# Design review of a nanobody against VV1_2093

A helical glutamate sits amid the site considered here on UPF0304 protein VV1_2093 from Vibrio vulnificus. Every structure and binding outcome below comes from prediction, with nothing measured.

Target sequence: MEMSNAQRLILSNQYKLMSQLDPENAEKYQRFQTIVERGYELQMRELNKDYGCITEALCKEIIDVMEMYHAMQESFRMLDADESTQVDQRRLQFLGFDIASEAQLVHYVRFLTESEGLYPQFDKGDHHFNSQMPMLEKYRRMLATWRKCPRQYHLCATELRQIFNA

Starting nanobody: EVQLLESGGGLVQPGGSLRLSCAASGFNFEGSDMSWVRQAPGKGPEWVSGIIGYTDNTYYADSVQGRFTISRDNSKNTLYLQMNSLRAEDTAVYYCARVKYPSPDDEDIEDNIESRGQGTLVTVSS

Predicted starting complex, target first:
Amino acid sequence: MEMSNAQRLILSNQYKLMSQLDPENAEKYQRFQTIVERGYELQMRELNKDYGCITEALCKEIIDVMEMYHAMQESFRMLDADESTQVDQRRLQFLGFDIASEAQLVHYVRFLTESEGLYPQFDKGDHHFNSQMPMLEKYRRMLATWRKCPRQYHLCATELRQIFNA
Amino acid sequence: EVQLLESGGGLVQPGGSLRLSCAASGFNFEGSDMSWVRQAPGKGPEWVSGIIGYTDNTYYADSVQGRFTISRDNSKNTLYLQMNSLRAEDTAVYYCARVKYPSPDDEDIEDNIESRGQGTLVTVSS
């Protein structure tokens, strides 16, 4: 991370203020102030280690995945009794993404559901949308299949299985 | 408080065009699924078109595909329906609705609506 001397001054003053306003964490803020003022480049990586960026296109793709799961859940609800036995209902749960390798996507899903209030009907599961395995490429194959369906919100049991097994 | 106000209806000749507008307030418009639903005199509701929150992916009933275009302007909190090549059978009261999902079956239209406006009348007549 590169910073101008003006930016270092601003951050230094902010850490000083934060140490006064939040004395419980004052030692942390004083450490950050020292790092910024003296330009310890190795330790400067700590200041933005949690910063991330996902593109607008990827944001829309994540929402498309969640909408596909919404469509599958609505379609399952409309199946008759014989058709519903052909679909494993556990496959309808949106598991999210792998926190170990897809962390920014997990955080985005949590933001959409918690801060934006989207998809309140989704079961968070035991792991709060941490699928514990990489999912993005699987979801992309599922999306390709779902987008070809003529009635995307009225899927039959065969179409649901095709999407799940994509 | 959720408010939806439709405008732009009127009398138009067959083959003509109209653009309907829906001013929205009181909810996260950009993130909400929205729909146009119409009701001809003496008939049940008919779903026309839907648009998904954030992604703006669009859906159309077969009866309007290729003639109508749904869109939104998030800076103005306004939903639009551009209606081209209008036919007599398009005559109806058109409602703007916030919905659970954008493309319901006919039986589910009313249950899918979370909020709707008072409607704007479109008459297609010689």
């Amino acid at each position: 991370m590169e910073m101008s001397n003006a930016q270092r001054l601003i951050l230094s003053n902010q850490y000083k203020l934060m140490s006064q306003l939040d004395p419980e964490n004052a030692e942390k803020y004083q450490r950050f102030q020292t790092i910024v003022e003296r330009g310890y480049e190795l330790q400067m990586r700590e200041l933005n280690k949690d910063y991330g960026c996902i593109t607008e296109a990827l944001c829309k793709e994540i929402i498309d995945v969640m909408e596909m799961y919404h469509a599958m859940q609505e379609s399952f609800r409309m199946l008759d009794a014989d058709e519903s036995t052909q679909v494993d209902q556990r496959r309808l749960q949106f598991l999210g993404f792998d926190i170990a390798s897809e962390a920014q996507l997990v955080h985005y899903v949590r933001f959409l559901t918690e801060s934006e209030g989207l998809y309140p009907q989704f079961d968070k599961g035991d792991h709060h949308f941490n699928s514990q395995m990489p999912m993005l490429e699987k979801y992309r194959r599922m999306l390709a299949t779902w987008r070809k369906c003529p009635r995307q919100y009225h899927l039959c049991a065969t179409e649901l299985r095709q999407i799940f097994n994509a | 408080e959720v408010q939806l106000l439709e405008s732009g209806g009127g009398l138009v000749q067959p083959g003509g065009s109209l653009r309907l507008s829906c001013a929205a307030s009181g909810f996260n418009f950009e993130g909400s699924d929205m729909s146009w639903v119409r009701q001809a005199p003496g008939k049940g509701p008919e779903w026309v078109s839907g648009i998904i929150g954030y992604t703006d992916n669009t859906y159309y009933a077969d009866s309007v595909q290729g003639r109508f275009t749904i869109s939104r302007d998030n800076s103005k909190n306004t939903l639009y329906l551009q209606m081209n090549s209008l036919r007599a059978e398009d005559t109806a009261v058109y409602y703007c609705a916030r919905v659970k999902y954008p493309s319901p079956d006919d039986e589910d239209i009313e249950d899918n609506i979370e909020s709707r406006g008072q409607g704007t009348l479109v008459t297609v007549s010689s």

Numbering is sequential along each chain and follows no antibody scheme. That glutamate is the target's Glu67. Substituted residues always belong to the binder, and the residues they contact belong to the target. Each candidate is compared with the baseline, the best design so far.

1. Arginine goes in place of Asp33 in CDR1, which lies near the like-charged Glu67, and phenylalanine in place of Pro102 in CDR3, which rests against Tyr153. Of baseline and candidate, neither is the better predicted binder, so the baseline stays. Arg33 forms a salt bridge with Glu67 and Phe102 a backbone hydrogen bond with His70. The pose shifts, however, and contacts lost by binder Tyr101 and Asp105 may cancel those gains.

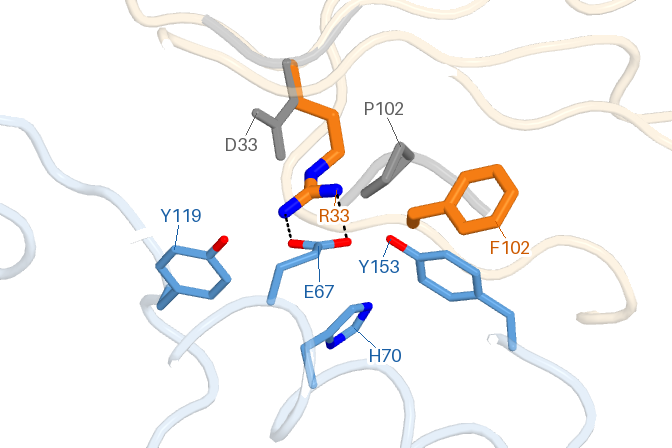
Arg33 and Phe102 (orange) overlie the old side chains (gray) beside target Glu67, His70, Tyr119 and Tyr153 (blue). Dashes in these pictures mark polar contacts in a single prediction; the text follows the consensus of the predictions, so the two can differ.

2. This candidate has tyrosine in place of Thr55 in CDR2, leucine in place of Tyr101 and tyrosine in place of Pro102. Thr55 touches Lys60 and Ile63, Tyr101 spans His70, Glu74, Met78 and Tyr153, and Pro102 meets Tyr153. Modelled binding drops. No reliable pose emerges, so crowding at position 55 is only one possible cause.

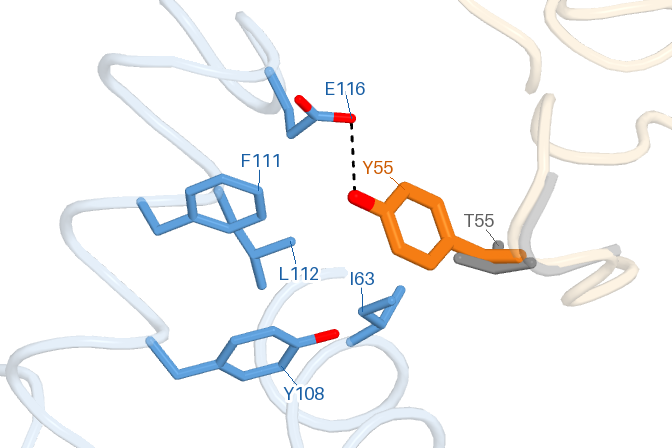
Tyrosine in place of Thr55 is shown with target Ile63, Phe111, Leu112 and Glu116.

3. Methionine goes in place of Asp33, near Glu67, and histidine in place of Tyr54 in CDR2, which lies against Ile63 and Leu118 and hydrogen-bonds to Glu116. This variant is a far weaker predicted binder than the baseline. Its placement is uncertain, though histidine may fail to reproduce tyrosine's reach and packing.

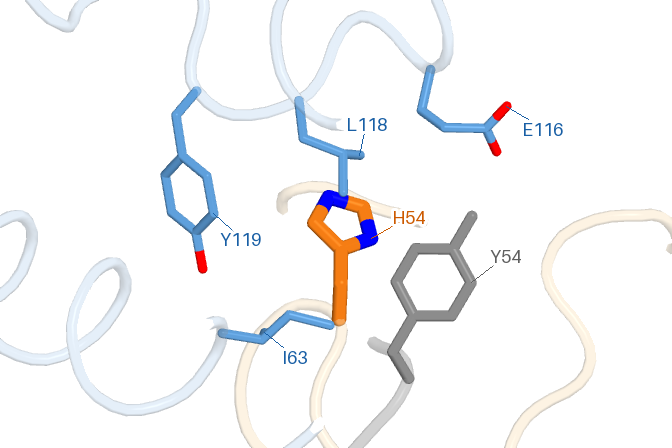
Histidine in place of Tyr54 appears with target Ile63, Glu116, Leu118 and Tyr119.

4. CDR3 takes threonine in place of Ser103, which grazes Tyr153, and glycine in place of Asp105, which touches and hydrogen-bonds to His154. The model suggests affinity far lower than before. It offers no dependable pose, but glycine would remove the aspartate's contacts and could loosen the loop.

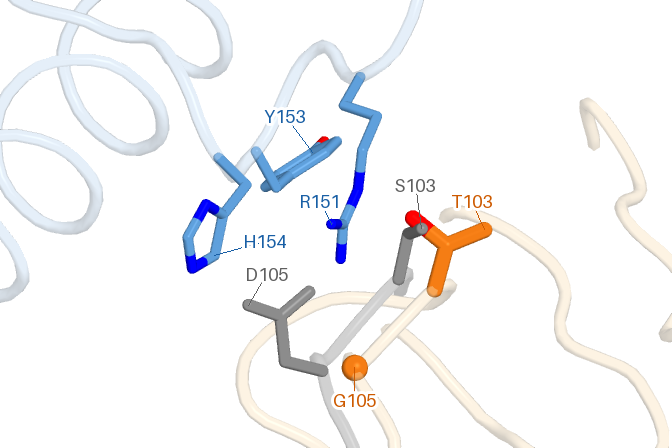
The Thr103 and Gly105 substitutions appear with target Arg151, Tyr153 and His154.

5. Glutamate goes in place of Tyr101, which spans His70, Glu74, Met78 and Tyr153, and methionine in place of Ser103, at the edge of Tyr153. Of the two designs, the baseline is by far the better predicted binder. The candidate cannot be placed reliably; an added negative charge near target Glu67 and Glu74 is a plausible liability.

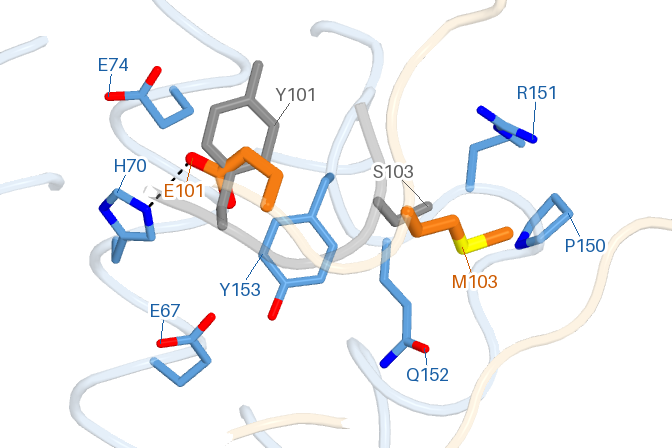
The Glu101 and Met103 substitutions appear with target Glu67, His70, Glu74 and Tyr153.

6. In CDR3, arginine goes in place of both Lys100, which brushes His70, and Asp108, which rests on Met78. Modelled binding rises, and this becomes the baseline. Arg100 makes a backbone hydrogen bond with His70 and a salt bridge with Glu74, despite nearby target Arg77. Arg108 has no lasting contact. The bridge probably helps, though shedding negative charge near an acidic surface may also contribute.

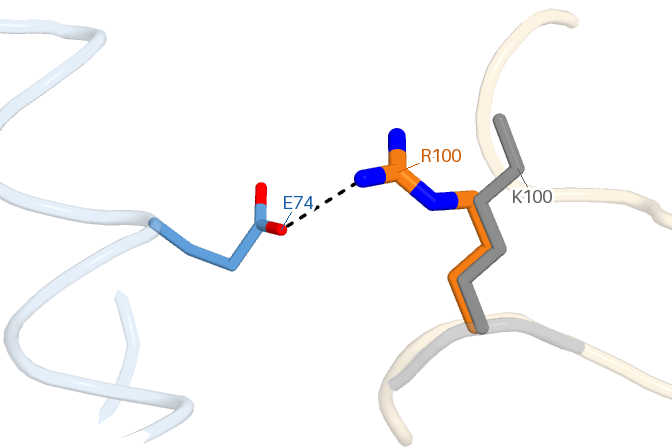
Arginine in place of Lys100 is shown with target Glu74.

7. Phenylalanine goes in place of Pro102, which leans on Tyr153, and isoleucine in place of Ser103, which only skims it. This variant is a stronger predicted binder, and both substitutions carry forward. Phe102 keeps Tyr153 and adds a backbone hydrogen bond with His70, while Ile103 meets Glu74. Binder Asn28 and Asp62 gain polar contacts with Glu116 and Arg151 respectively, and Tyr101 trades Glu74 for Gln121. Together these apparently outweigh the loss of Arg100's salt bridge.

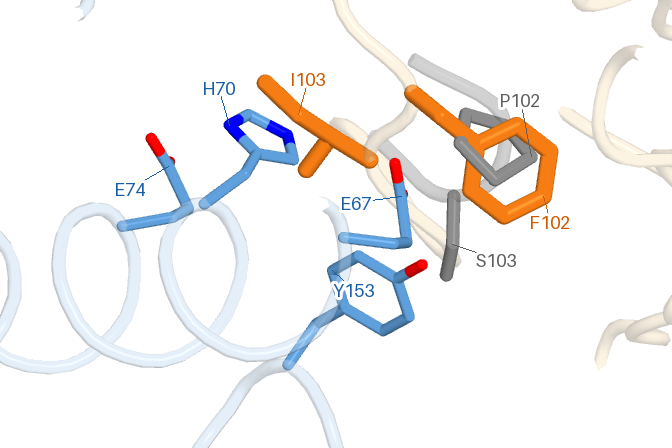
The Phe102 and Ile103 substitutions appear with target Glu67, His70, Glu74 and Tyr153.

8. Glycine goes in place of Tyr101, now against Gln121, and valine in place of Arg108, which has no steady partner. The model suggests lower affinity than before. Gly101 scarcely reaches His70, Val108 stays unengaged, and binder Tyr59 loses a hydrogen bond to Gln152. Reduced packing and a floppier loop are likely costs.

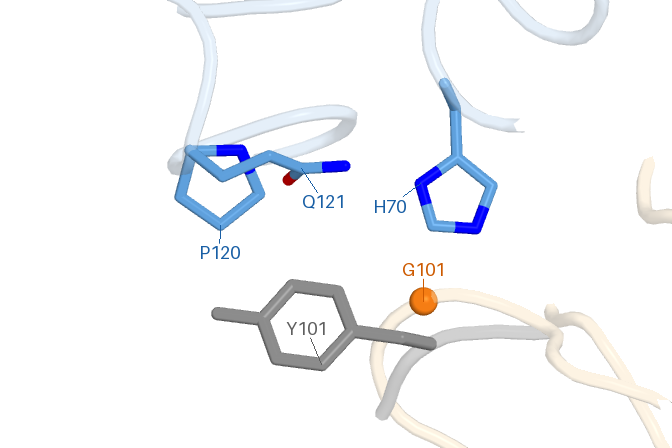
Glycine in place of Tyr101 appears with target His70, Pro120 and Gln121.

9. Threonine goes in place of Ile52 in CDR2, which touches Glu67, and proline in place of Phe102, which contacts His70 and Tyr153. Between baseline and candidate, the prediction favors the baseline by a wide margin. No trustworthy pose results. Proline restricts the backbone and might no longer suit the altered CDR3, but its effect is not isolated.

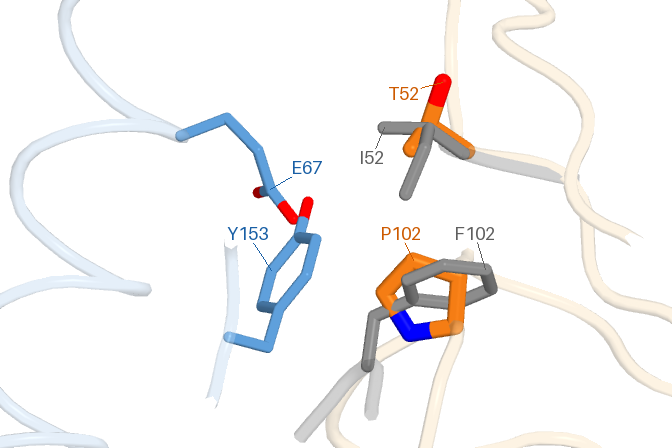
The Thr52 and Pro102 substitutions are drawn with target Glu67 and Tyr153.

10. This candidate has arginine in place of Asp33 and threonine in place of Ile52, both beside Glu67, plus isoleucine in place of Tyr101, which touches Gln121. Computed binding rises, and all three enter the baseline. In a shifted pose, Arg33 lies along Glu67 and His70 and pairs with the glutamate's charge. Thr52 keeps Glu67, Ile101 covers His70, Glu74 and Tyr153, and Arg100 regains its Glu74 bridge, while binder Asn28, Phe102 and Ile103 each lose a contact. Turning repulsion into attraction probably helps, although candidate 1 made the same Arg33 bridge without a net gain.

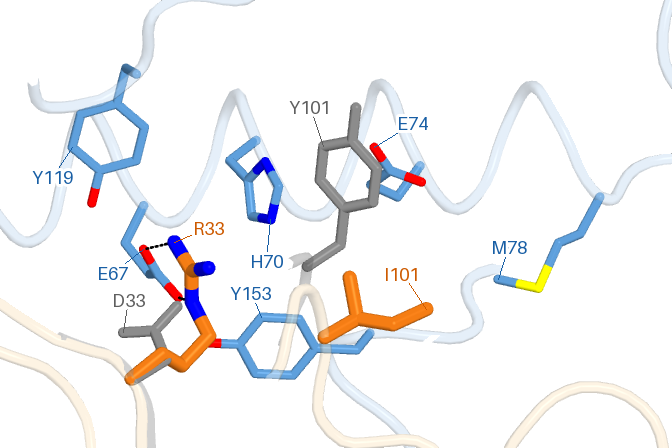
The Arg33 and Ile101 substitutions appear with target Glu67, His70, Glu74 and Tyr153.

11. Leucine goes in place of Tyr54, which contacts Ile63, Leu118 and Glu116, and aspartate in place of Thr55, which contacts Lys60 and Ile63. This variant is a far weaker predicted binder. Its pose is unresolved, but leucine lacks the hydrogen-bonding hydroxyl, and aspartate may sit poorly against Ile63.

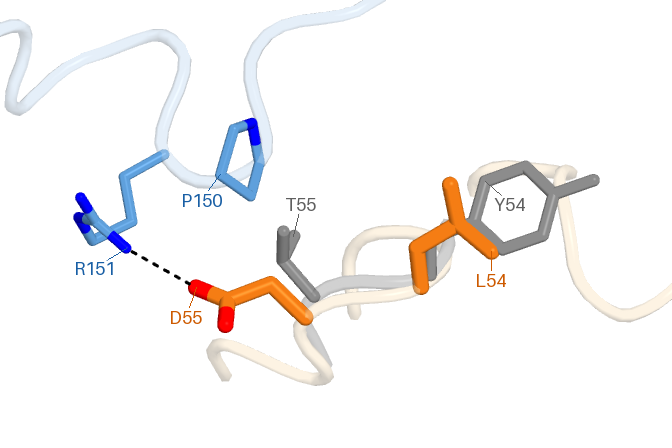
The Leu54 and Asp55 substitutions are drawn with target Pro150 and Arg151.

12. Methionine goes in place of Tyr54, on that same patch, and glutamine in place of Arg100, which engages His70 and Glu74. The model leaves affinity about where it was, and the baseline stays. Met54 retains only Leu118 and Gln100 only the His70 backbone bond, while binder Tyr59 loses its Gln152 bond. Relief from target Arg77's repulsion and new packing of Ile101 against Met78 may compensate.

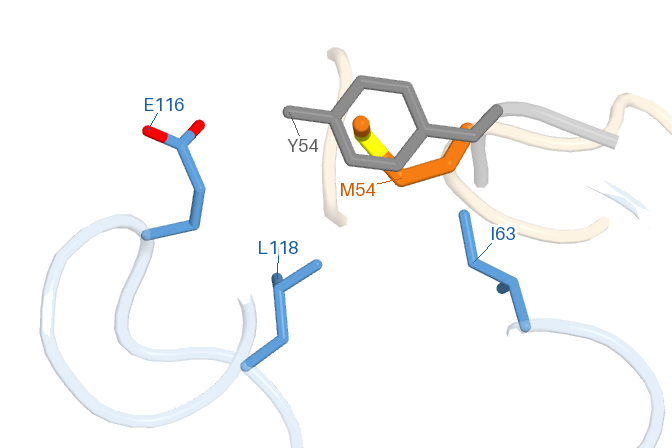
Methionine in place of Tyr54 appears with target Ile63, Glu116 and Leu118.

13. Serine goes in place of Arg33, lysine in place of Arg100 and threonine in place of Ile103. The arginines pair with Glu67 and Glu74, and Ile103 touches Met78 and His154. Of the two designs, the baseline is much the better predicted binder. The pose moves, Ser33 and Lys100 find no steady partners, and Thr103 hydrogen-bonds to Glu74. Losing both salt bridges together is the likely cost.

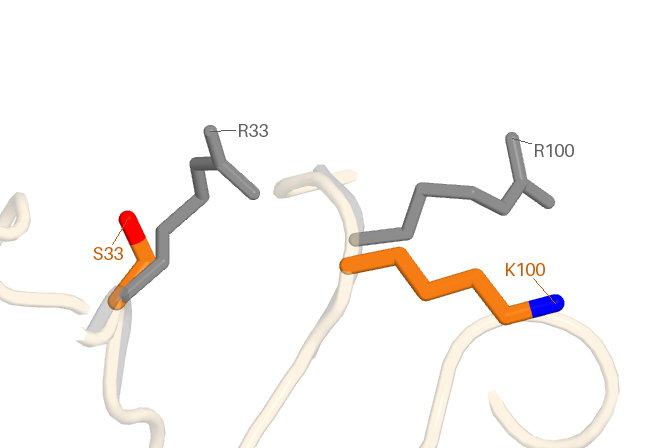
The Ser33 and Lys100 substitutions are shown with no target residue near enough to draw.

14. CDR3 takes proline in place of Asp106 and leucine in place of Ile109, neither in steady contact with the target. Modelled binding drops sharply. The new residues are also unengaged, yet contacts rearrange elsewhere: some form, while binder Tyr59 leaves Gln152 and Arg100 loses its His70 bond. Direct contacts do not explain the result, and altered loop shape is one possibility.

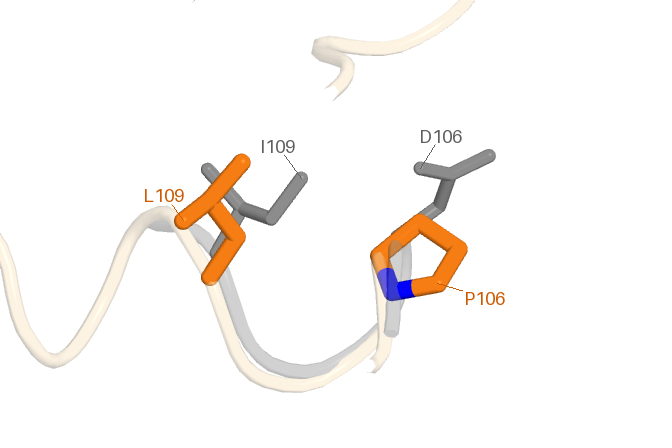
The Pro106 and Leu109 substitutions appear without any nearby target residue.

15. Asparagine goes in place of Arg33, which contacts Glu67 and His70, and tryptophan in place of Arg108, now against Met78. This variant is a weaker predicted binder. Asn33 hydrogen-bonds to Glu67 and Trp108 keeps Met78, while Tyr59's Gln152 bond and Arg100's packing against Glu74 disappear. A short neutral amide probably replaces the salt bridge poorly.

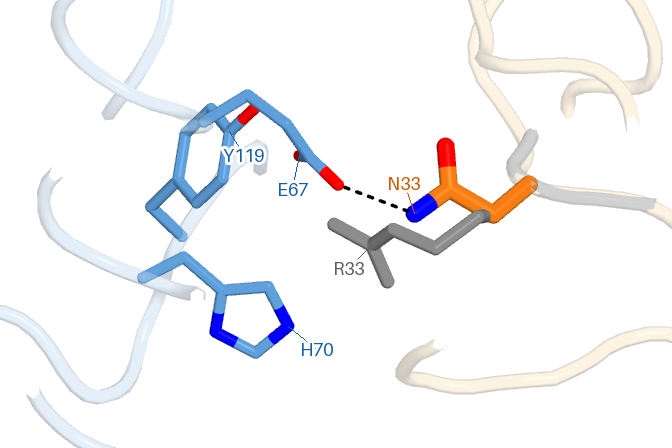
Asparagine in place of Arg33 appears with target Glu67, His70 and Tyr119.

The best design is candidate 10, predicted to bind far better than the start, with a confidently modelled interface. Its substituted residues are Arg33, Thr52, Arg100, Ile101, Phe102, Ile103 and Arg108.

Final sequence: EVQLLESGGGLVQPGGSLRLSCAASGFNFEGSRMSWVRQAPGKGPEWVSGITGYTDNTYYADSVQGRFTISRDNSKNTLYLQMNSLRAEDTAVYYCARVRIFIPDDERIEDNIESRGQGTLVTVSS

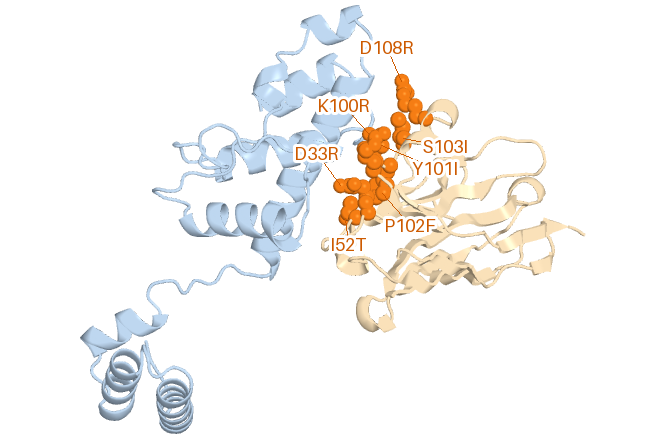
The final complex shows the target in pale blue and the binder in pale orange, with substituted side chains as orange spheres.

The predictions favor long, positive side chains facing the target's glutamates: binder Arg33 at Glu67 and Arg100 at Glu74, although glutamine at 100 is tolerated alongside Met54. They also favor a hydrophobic stretch at binder positions 101 to 103, covering target His70, Met78, Tyr153 and His154. These substitutions arrive in groups, so their individual shares remain uncertain.

The rest of the modelled interface is largely inherited. Binder Tyr54 and Thr55 cover the patch around target Ile63, while binder Asn57 and Tyr59 hydrogen-bond to Asp64 and Gln152. The predictions argue against acidic residues at binder positions 55 or 101, glycine at 101 or 105, and removing both salt bridges at once. They also counsel caution with new prolines in CDR3, even at positions that make no steady contact with the target.